# A minibinder against an SRPBCC family protein

The target is an SRPBCC family protein from a Dehalococcoidia bacterium.

Target sequence: MSKFSVSLEVDKPIQHCWDILMDESRMAEWAIGFQSIETIEGEPMTVGSKHRLVFEERGKELVFIETVKVIDPPREFTFDLDHEVMNSTVSMTIESVGAERTLLSSHTEGRPTKLLLKIIMPFMVPQMKRRQFQQLENLKAIMEAS

Starting binder sequence: MSVLEKLIEKAKNFKTGDPDEIIDFLEEFLEELEKELEKNGNSGSKEDIKLMAELLYEALEGLDPAERPEALKRIADAIEEFA

Here is the predicted structure of the unmutated complex.
């Protein structure tokens, strides 16, 4: 298992940040490589619901199954992302640090399903962390622009 | 010189290159590592290797070019220690 966390501050109120984070129609603006999201089980944005997420990397599709684990507005959105080679749990948390200032955080726990990836994944964590931080920076930009 | 050692030597000569060529190299590298693991009863699919090569390429892209061959060597060493 590999774990990492990233965080940054957004110069907007907590509810505004939450509304943008949870707006699926805006995912393409911040989620690197995002192509589509489709509800495949349950009601959208409910605990236990499942979604098929499609991302693109260098012309190739990556498909994940998302399972919603926690929705605690406006503070926490936690979900599993499952793929053939790795299962992940991602916790997005939002905390007010002032009337117009919000701490946006992401914690990821990655669980390789293949032995080769289990051994090499620790060497990949720094880049995985940088990619997640870039996604938080993208979120910050759209939160502060709107 | 083992196949892995030859691959690591080849990696030292990459400076800037076509991503497809680098990913093909990483697929070959990971296939050799998987063969080491298979000696202990482990196995993976070709499709999994292709995905892992994409992920490893992304991770190596975040390093200075001079650090990349050493990162690959550390990975190979970790596999050999496990075996």
């Amino acid at each position: 298992m590999s774990k990492f966390s990233v965080s940054l501050e957004v110069d907007k109120p907590i509810q505004h940040c939450w509304d943008i984070l949870m707006d699926e129609s805006r995912m393409a603006e911040w989620a690197i490589g995002f192509q589509s999201i489709e509800t495949i089980e349950g009601e959208p944005m409910t605990v236990g619901s499942k979604h098929r997420l499609v991302f693109e990397e260098r012309g190739k599709e990556l498909v994940f199954i998302e399972t919603v684990k926690v929705i605690d507005p406006p503070r926490e959105f936690t979900f599993d992302l499952d793929h053939e080679v790795m299962n992940s749990t991602v916790s997005m948390t939002i905390e007010s640090v002032g009337a117009e200032r919000t701490l946006l955080s992401s914690h990821t726990e990655g669980r390789p399903t293949k032995l080769l990836l289990k051994i090499i994944m620790p060497f990949m964590v720094p880049q995985m962390k940088r990619r997640q931080f870039q996604q938080l920076e993208n979120l910050k930009a759209i939160m502060e622009a709107s | 010189m083992s196949v892995l050692e030859k691959l690591i030597e080849k990696a030292k000569n990459f400076k800037t290159g076509d991503p497809d060529e680098i990913i093909d190299f990483l697929e070959e590298f990971l296939e050799e590592l998987e063969k080491e693991l298979e000696k202990n009863g482990n196995s993976g699919s070709k499709e999994d290797i292709k995905l892992m090569a994409e992920l490893l390429y992304e991770a190596l892209e975040g390093l200075d070019p001079a650090e990349r061959p050493e990162a690959l060597k550390r990975i190979a060493d970790a596999i050999e220690e496990f075996a």

All structures and binding outcomes here are predictions from modeled complexes, not measurements.

## 1. E54S/L55M

Against the starting binder, the E54S/L55M mutant is predicted to be about equivalent. Both edits lie in binder helix 3. Serine gives up the salt bridges from E54 to target R58 and K60, while methionine keeps the contact with target M124 and also reaches L117. Binder E58 now pairs with target R58, which may offset the loss. The starting binder remains the parent sequence.

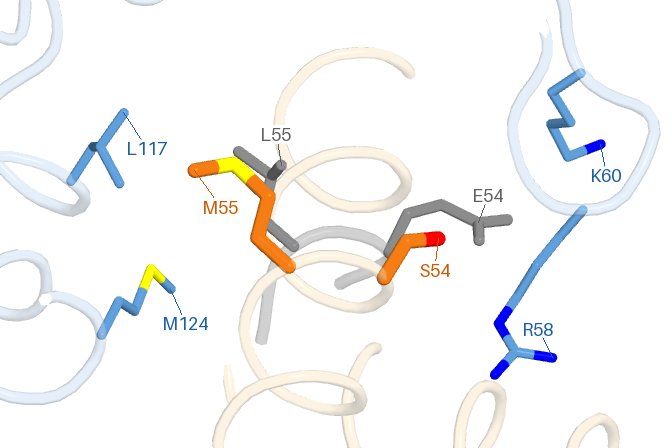
L55M and E54S near target R58, K60, L117 and M124, with old side chains gray, new ones orange and target residues blue. Only one of the repeated predictions is pictured each time, with dashes for its possible hydrogen bonds; the text goes by what most predictions agree on, which may be fewer bonds.

## 2. E58N/I79V

For E58N/I79V, the prediction is enhanced binding. In helix 3, binder E58 forms a salt bridge with target R131 but sits near the like charge of target E57. Neutral asparagine instead hydrogen bonds to target E57 and R58, plausibly relieving repulsion. In helix 4, V79 touches target I119 just as isoleucine does. Neither edit is tested alone, and both enter the parent sequence.

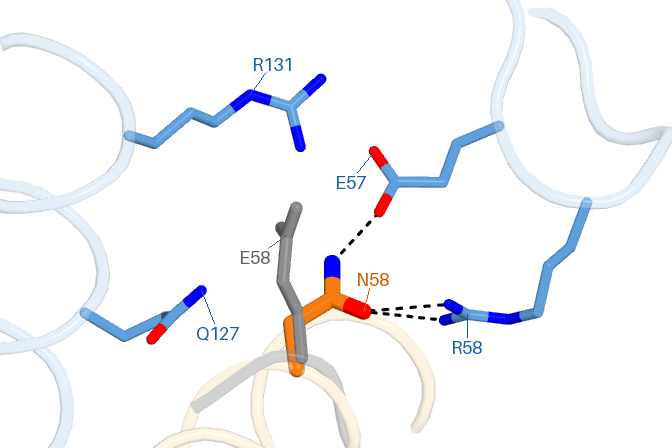
E58N beside target E57, R58, Q127 and R131.

## 3. L30K/Y57H/I75F

Carrying L30K/Y57H/I75F, the modeled complex appears far less stable than that of the parent sequence. The original binder residues L30, Y57 and I75 rest against target L116, R58 and the I120–F123 pair, respectively. The mutant cannot be placed reliably, so its contacts are unknown. A charge facing leucine, or crowding by the new phenyl ring, could be responsible.

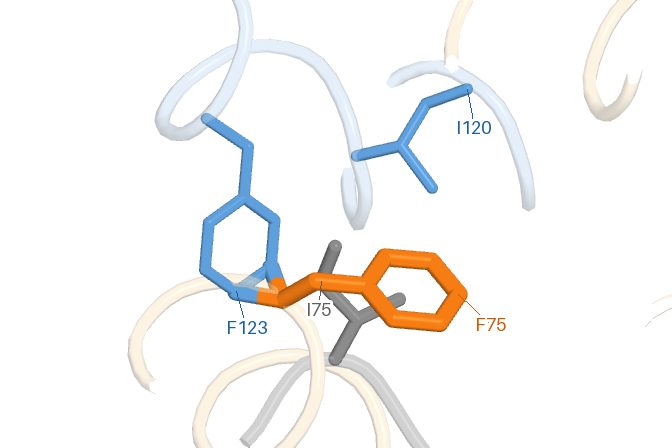
I75F with target I120 and F123.

## 4. E54Y/N58Y

Introducing E54Y/N58Y is expected to lower binding. Binder Y54 lies against target K60 in place of a salt bridge to target R58. Binder Y58 keeps a hydrogen bond to target E57 but loses the one to R58. Both edits thus take polar partners from the same arginine, and the aromatic packing apparently fails to compensate.

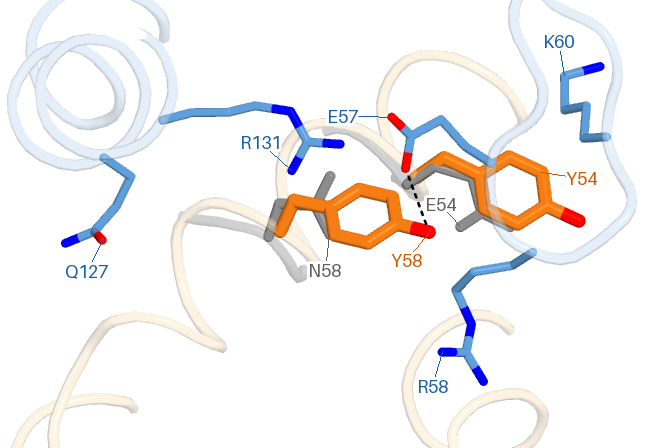
N58Y and E54Y among target E57, R58, K60, Q127 and R131.

## 5. L55G/G62T/I75V

Putting L55G/G62T/I75V into the binder increases its predicted affinity. In helix 3, G62 only grazes target Q127 and R130, whereas threonine packs against both and hydrogen bonds to R130. Glycine at 55 surrenders most of the contact with target M124, and V75 in helix 4 still meets target I120 and F123.

Packing from binder L33 to target L116, and from binder V79 to target I119, also fades. The threonine contacts are a plausible source of the gain, though the smaller side chains may also let the helices settle differently. All three edits join the parent sequence.

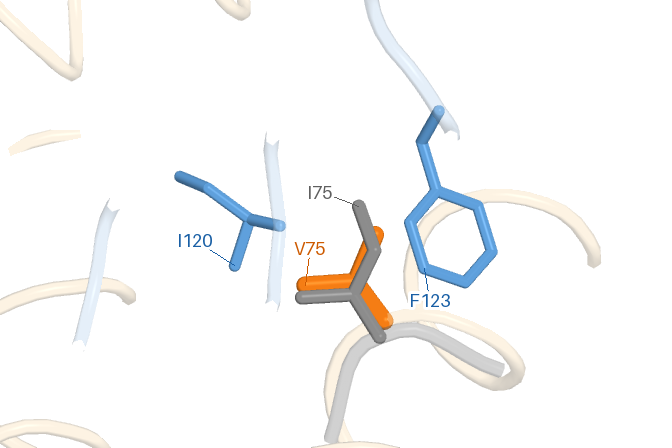
I75V next to target I120 and F123.

## 6. E34N/A59S/T62A

The E34N/A59S/T62A mutant and the parent sequence are predicted to bind about equally. In helix 2, N34 makes fuller contact with target L116. In helix 3, S59 loosens the contact with target M124, and A62 loses threonine's packing and its hydrogen bond to target R130. Either gains balance losses, or that hydrogen bond is dispensable. The edits are not kept.

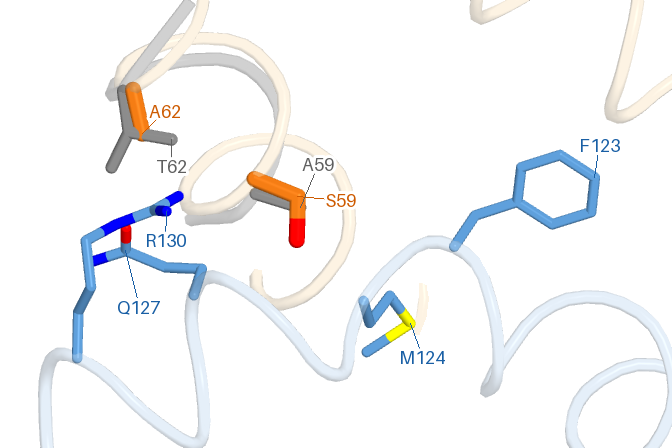
A59S and T62A facing target F123, M124, Q127 and R130.

## 7. I23R/F82L

Against the parent sequence, I23R/F82L is computed to be far worse. Binder I23, in helix 2, leans on target R58, whereas arginine finds no lasting partner. Binder F82, in helix 4, spans target L115 and I119, but leucine reaches only I119. Other contacts rearrange, and the salt bridge from binder D48 to target K114 disappears. Like-charge repulsion and reduced hydrophobic coverage may both contribute.

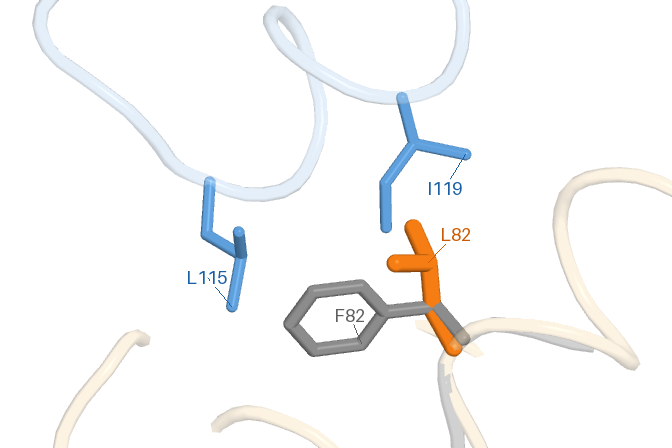
F82L beside target L115 and I119.

## 8. D48N/A78R

The prediction for D48N/A78R is reduced binding. In helix 3, N48 replaces a like-charge approach to target E84 with a hydrogen bond, but forfeits the salt bridge to target K114. In helix 4, R78 adds target I119 to alanine's contact with F123, while binder L51 shifts from target H83 and V85 to L62. Neutralizing an acid evidently guarantees nothing: the lost pairing or the displaced leucine may outweigh the relief.

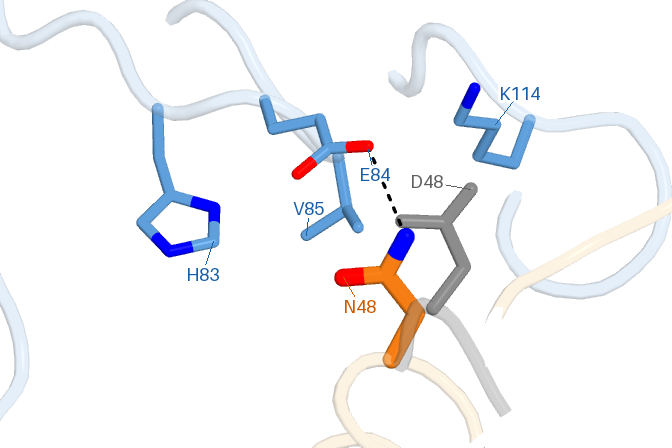
D48N among target H83, E84, V85 and K114.

## 9. P19E/I49E/L51K

With P19E/I49E/L51K, the predicted complex looks much less stable, and no dependable binding geometry emerges. In the parent sequence, P19 and I49 only brush target R58 and L116, respectively, while L51 sits against target H83 and V85. All three edits put charges in place of nonpolar side chains. Burying lysine at 51 could be especially costly, although its effect is not isolated.

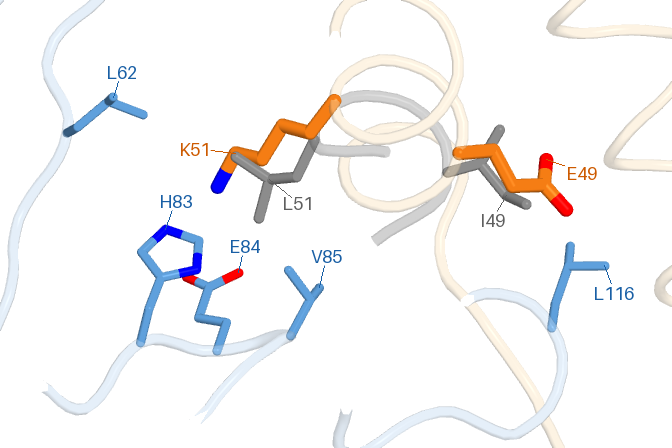
L51K and I49E with target L62, H83, E84, V85 and L116.

## 10. E34M/V79Y

Introducing E34M/V79Y is expected to lower binding sharply. Both binder positions go from marginal contact to real packing, M34 against target L116 and Y79 against target I119. Elsewhere, however, binder E54 and N58 lose hydrogen bonds to target R58, and binder L51 leaves target H83. Added bulk on one side of the interface may pry at the other.

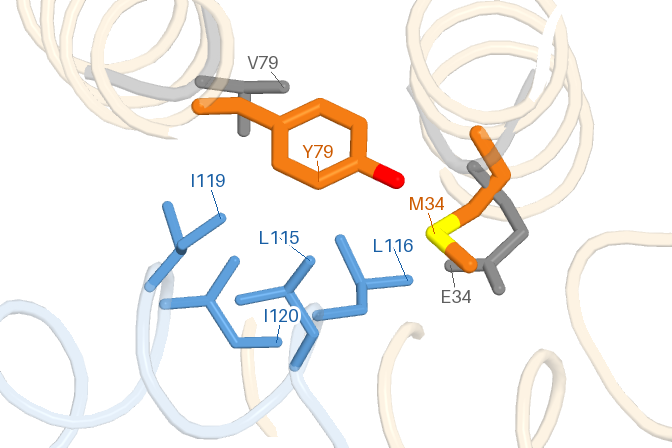
V79Y and E34M near target L115, L116, I119 and I120.

## 11. A59L/V75I/A78I

Building A59L/V75I/A78I into the binder greatly decreases its computed affinity. In the parent sequence, A59 meets target M124, V75 meets I120 and F123, and A78 also meets F123. Each edit enlarges a side chain already touching this helical surface. Overcrowding is a reasonable inference, but the mutant's placement is too uncertain to confirm it.

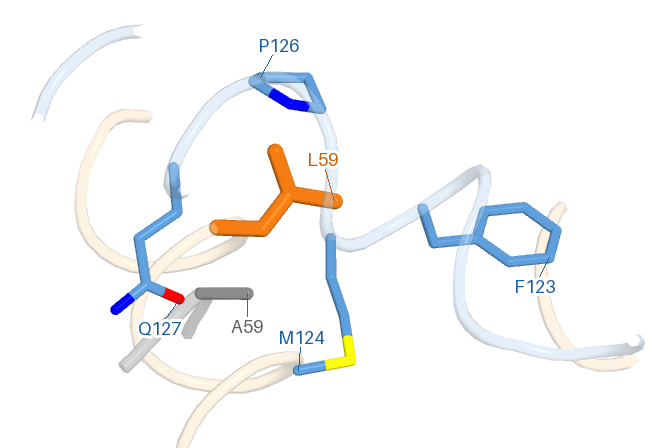
A59L facing target F123, M124, P126 and Q127.

## 12. I23R/N58D/V75I

Compared with the parent sequence, the I23R/N58D/V75I mutant is predicted to bind far more weakly. Binder D58 gains a salt bridge to target R58 but restores a negative charge beside target E57. Binder R23 again loses isoleucine's contact with target R58, and I75 keeps target F123 but not I120. Binder D48 and L51 also lose their holds on target K114, H83 and V85, so the cost may be widely spread.

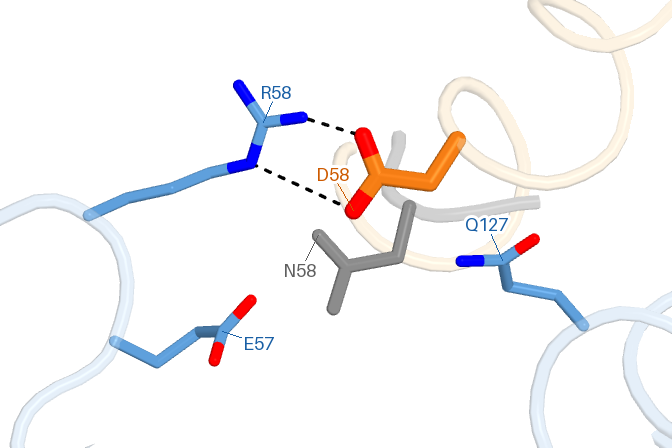
N58D beside target E57, R58 and Q127.

## 13. M52L/E54R

Relative to the parent sequence, M52L/E54R is modeled as worse. In helix 3, L52 keeps methionine's contacts with target L116 and L117 and adds I120. Binder R54 merely lies against target K60, losing glutamate's salt bridges to R58 and K60 and a backbone hydrogen bond with R58. Charge reversal beside these basic residues is the likelier liability, even though binder E61 now pairs with target R58.

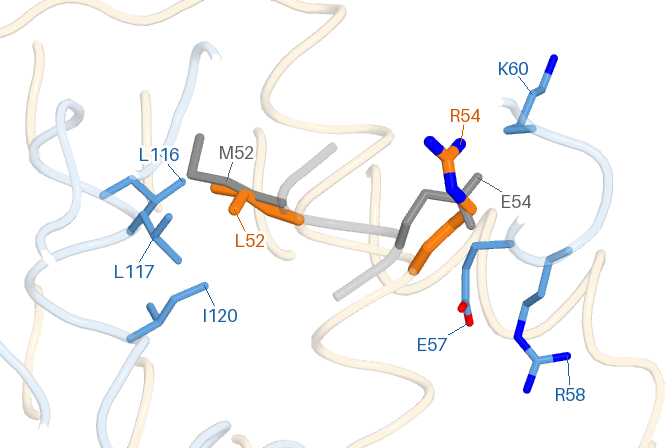
M52L and E54R with target E57, R58, K60, L116, L117 and I120.

## 14. L51Q/V75L

For L51Q/V75L, the prediction is greatly reduced binding, with no trustworthy arrangement of the two chains. Glutamine puts a polar amide where binder L51 covers target H83 and V85. Leucine lengthens and reshapes the side chain facing target I120 and F123. As with L51K, the result fits a need for nonpolar character at 51, but the companion edit could also be responsible.

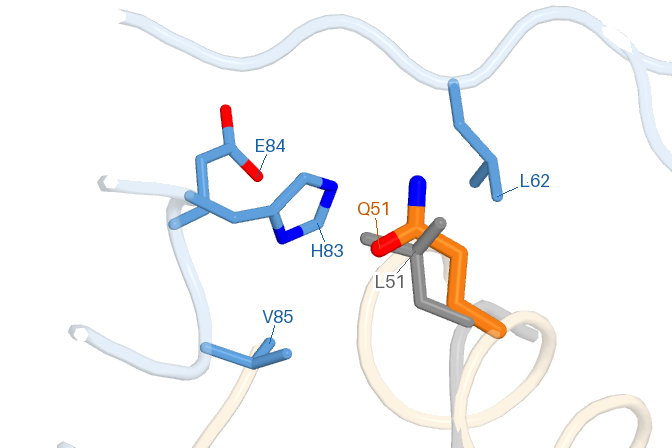
L51Q near target L62, H83, E84 and V85.

## 15. E34P/K50T

Carrying E34P/K50T, the modeled complex appears far less stable and has no well-defined geometry. Binder E34 hardly reaches target L116, and binder K50 lies against the like-charged target K60, so the original contacts explain little. Proline lacks the backbone amide hydrogen that a helix uses, and may distort helix 2.

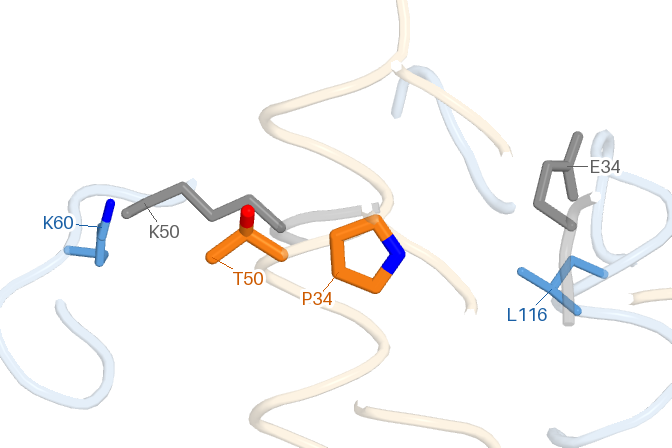
K50T and E34P with target K60 and L116.

## 16. E54K/L56I/Y57A

Introducing E54K/L56I/Y57A is expected to lower binding severely. In the parent sequence, E54 pairs with target R58 and K60, Y57 packs against that same arginine, and L56 skims target M124. The mutant's contacts cannot be assigned with confidence. Reversing the charge while removing the aromatic ring probably leaves the target's basic patch poorly matched.

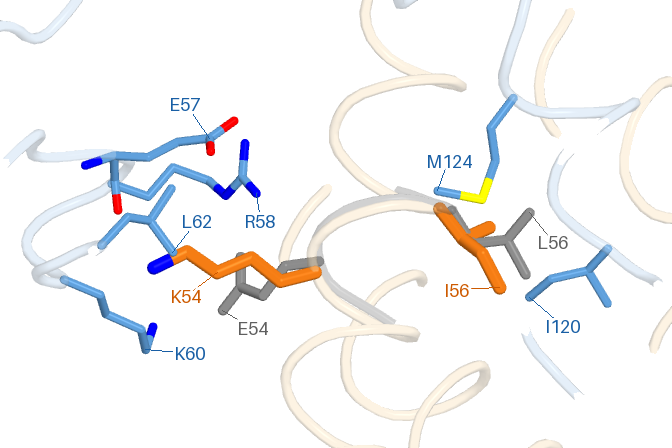
E54K and L56I, overlaid on the pose of the parent sequence, with target E57, R58, K60, L62, I120 and M124.

## 17. I49M/A59L/V75L

Adding I49M/A59L/V75L to the binder steeply decreases its predicted affinity and leaves its position on the target unresolved. Binder I49 is peripheral, just reaching target L116, whereas A59 and V75 fit against target M124, I120 and F123. Enlarging 59 and 75 together again accompanies a large loss, which suggests limited room there.

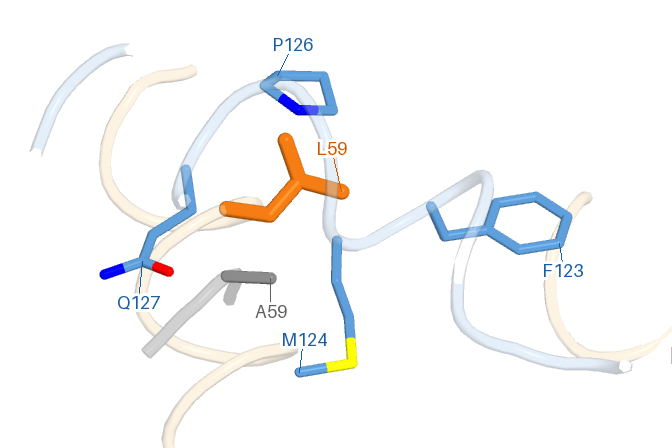
A59L beside target F123, M124, P126 and Q127.

## 18. I23E/A59S/R74A

Set against the parent sequence, the I23E/A59S/R74A mutant is predicted to bind much more weakly. Binder E23 and A74 retain little of their predecessors' packing on target R58 and F123, respectively, and binder N58 loses its hydrogen bond to target E57. Binder S59 still touches target M124 and adds a hydrogen bond to its backbone. Since A59S is tolerated in mutant 6, suspicion falls on the other edits. Neither charge tried at 23 reproduces isoleucine's contact.

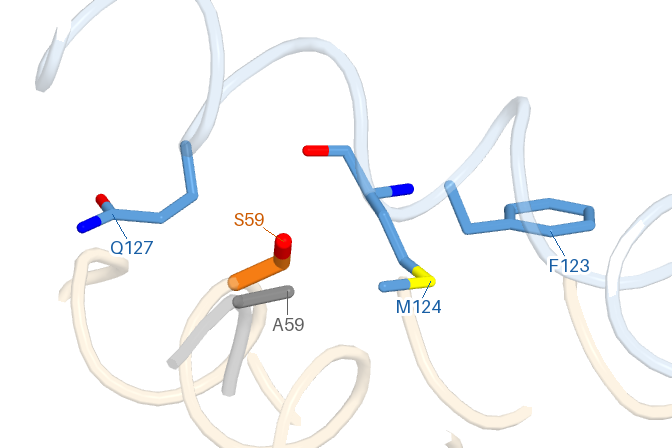
A59S with target F123, M124 and Q127.

## What the target wants from a binder

The best design carries L55G/E58N/G62T/I75V/I79V, from mutants 2 and 5. It is predicted to bind better than the starting binder, with a confidently modeled interface.

Final binder sequence: MSVLEKLIEKAKNFKTGDPDEIIDFLEEFLEELEKELEKNGNSGSKEDIKLMAEGLYNALETLDPAERPEALKRVADAVEEFA

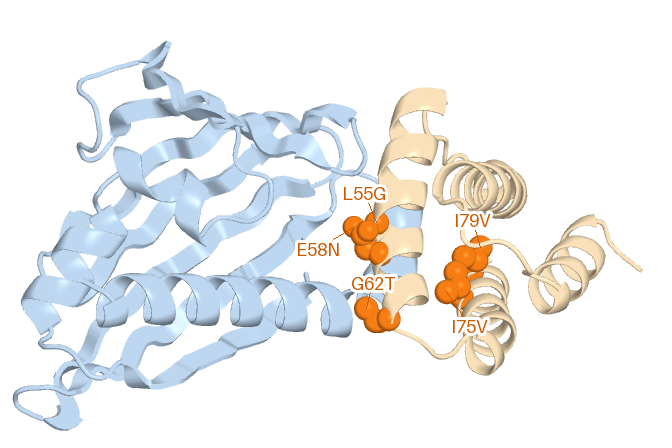
The final complex, with the target pale blue, the binder pale orange and side chains that differ from the start as orange spheres.

The predictions favor nonpolar cover for the target's helical surface from L115 to M124. Binder L30, L37, M52 and F82 supply the larger side chains, compact A59, V75 and A78 fit the apparently tighter places, and R74 adds packing on target F123. Binder I23 and L51 also seem best kept hydrophobic, against target R58 and the H83–V85 pair, respectively.

Along helix 3, they favor matched polar groups: neutral N58 beside target E57 and R58, Y57 against that arginine, and acids at 48 and 54 facing target K114 and the R58–K60 pair. Binder T62 reaches target Q127 and R130. Serine at 54 and alanine at 62 are nevertheless tolerated in the combinations tried.

They disfavor positive charge at 54, charge at 23, polar residues at 51, proline within helix 2, and added bulk at 59, 75, 78 or 79. Because every mutant combines edits, these preferences remain inferences. Overall, the predictions favor preserving the fit of the whole interface over gaining a contact at one spot.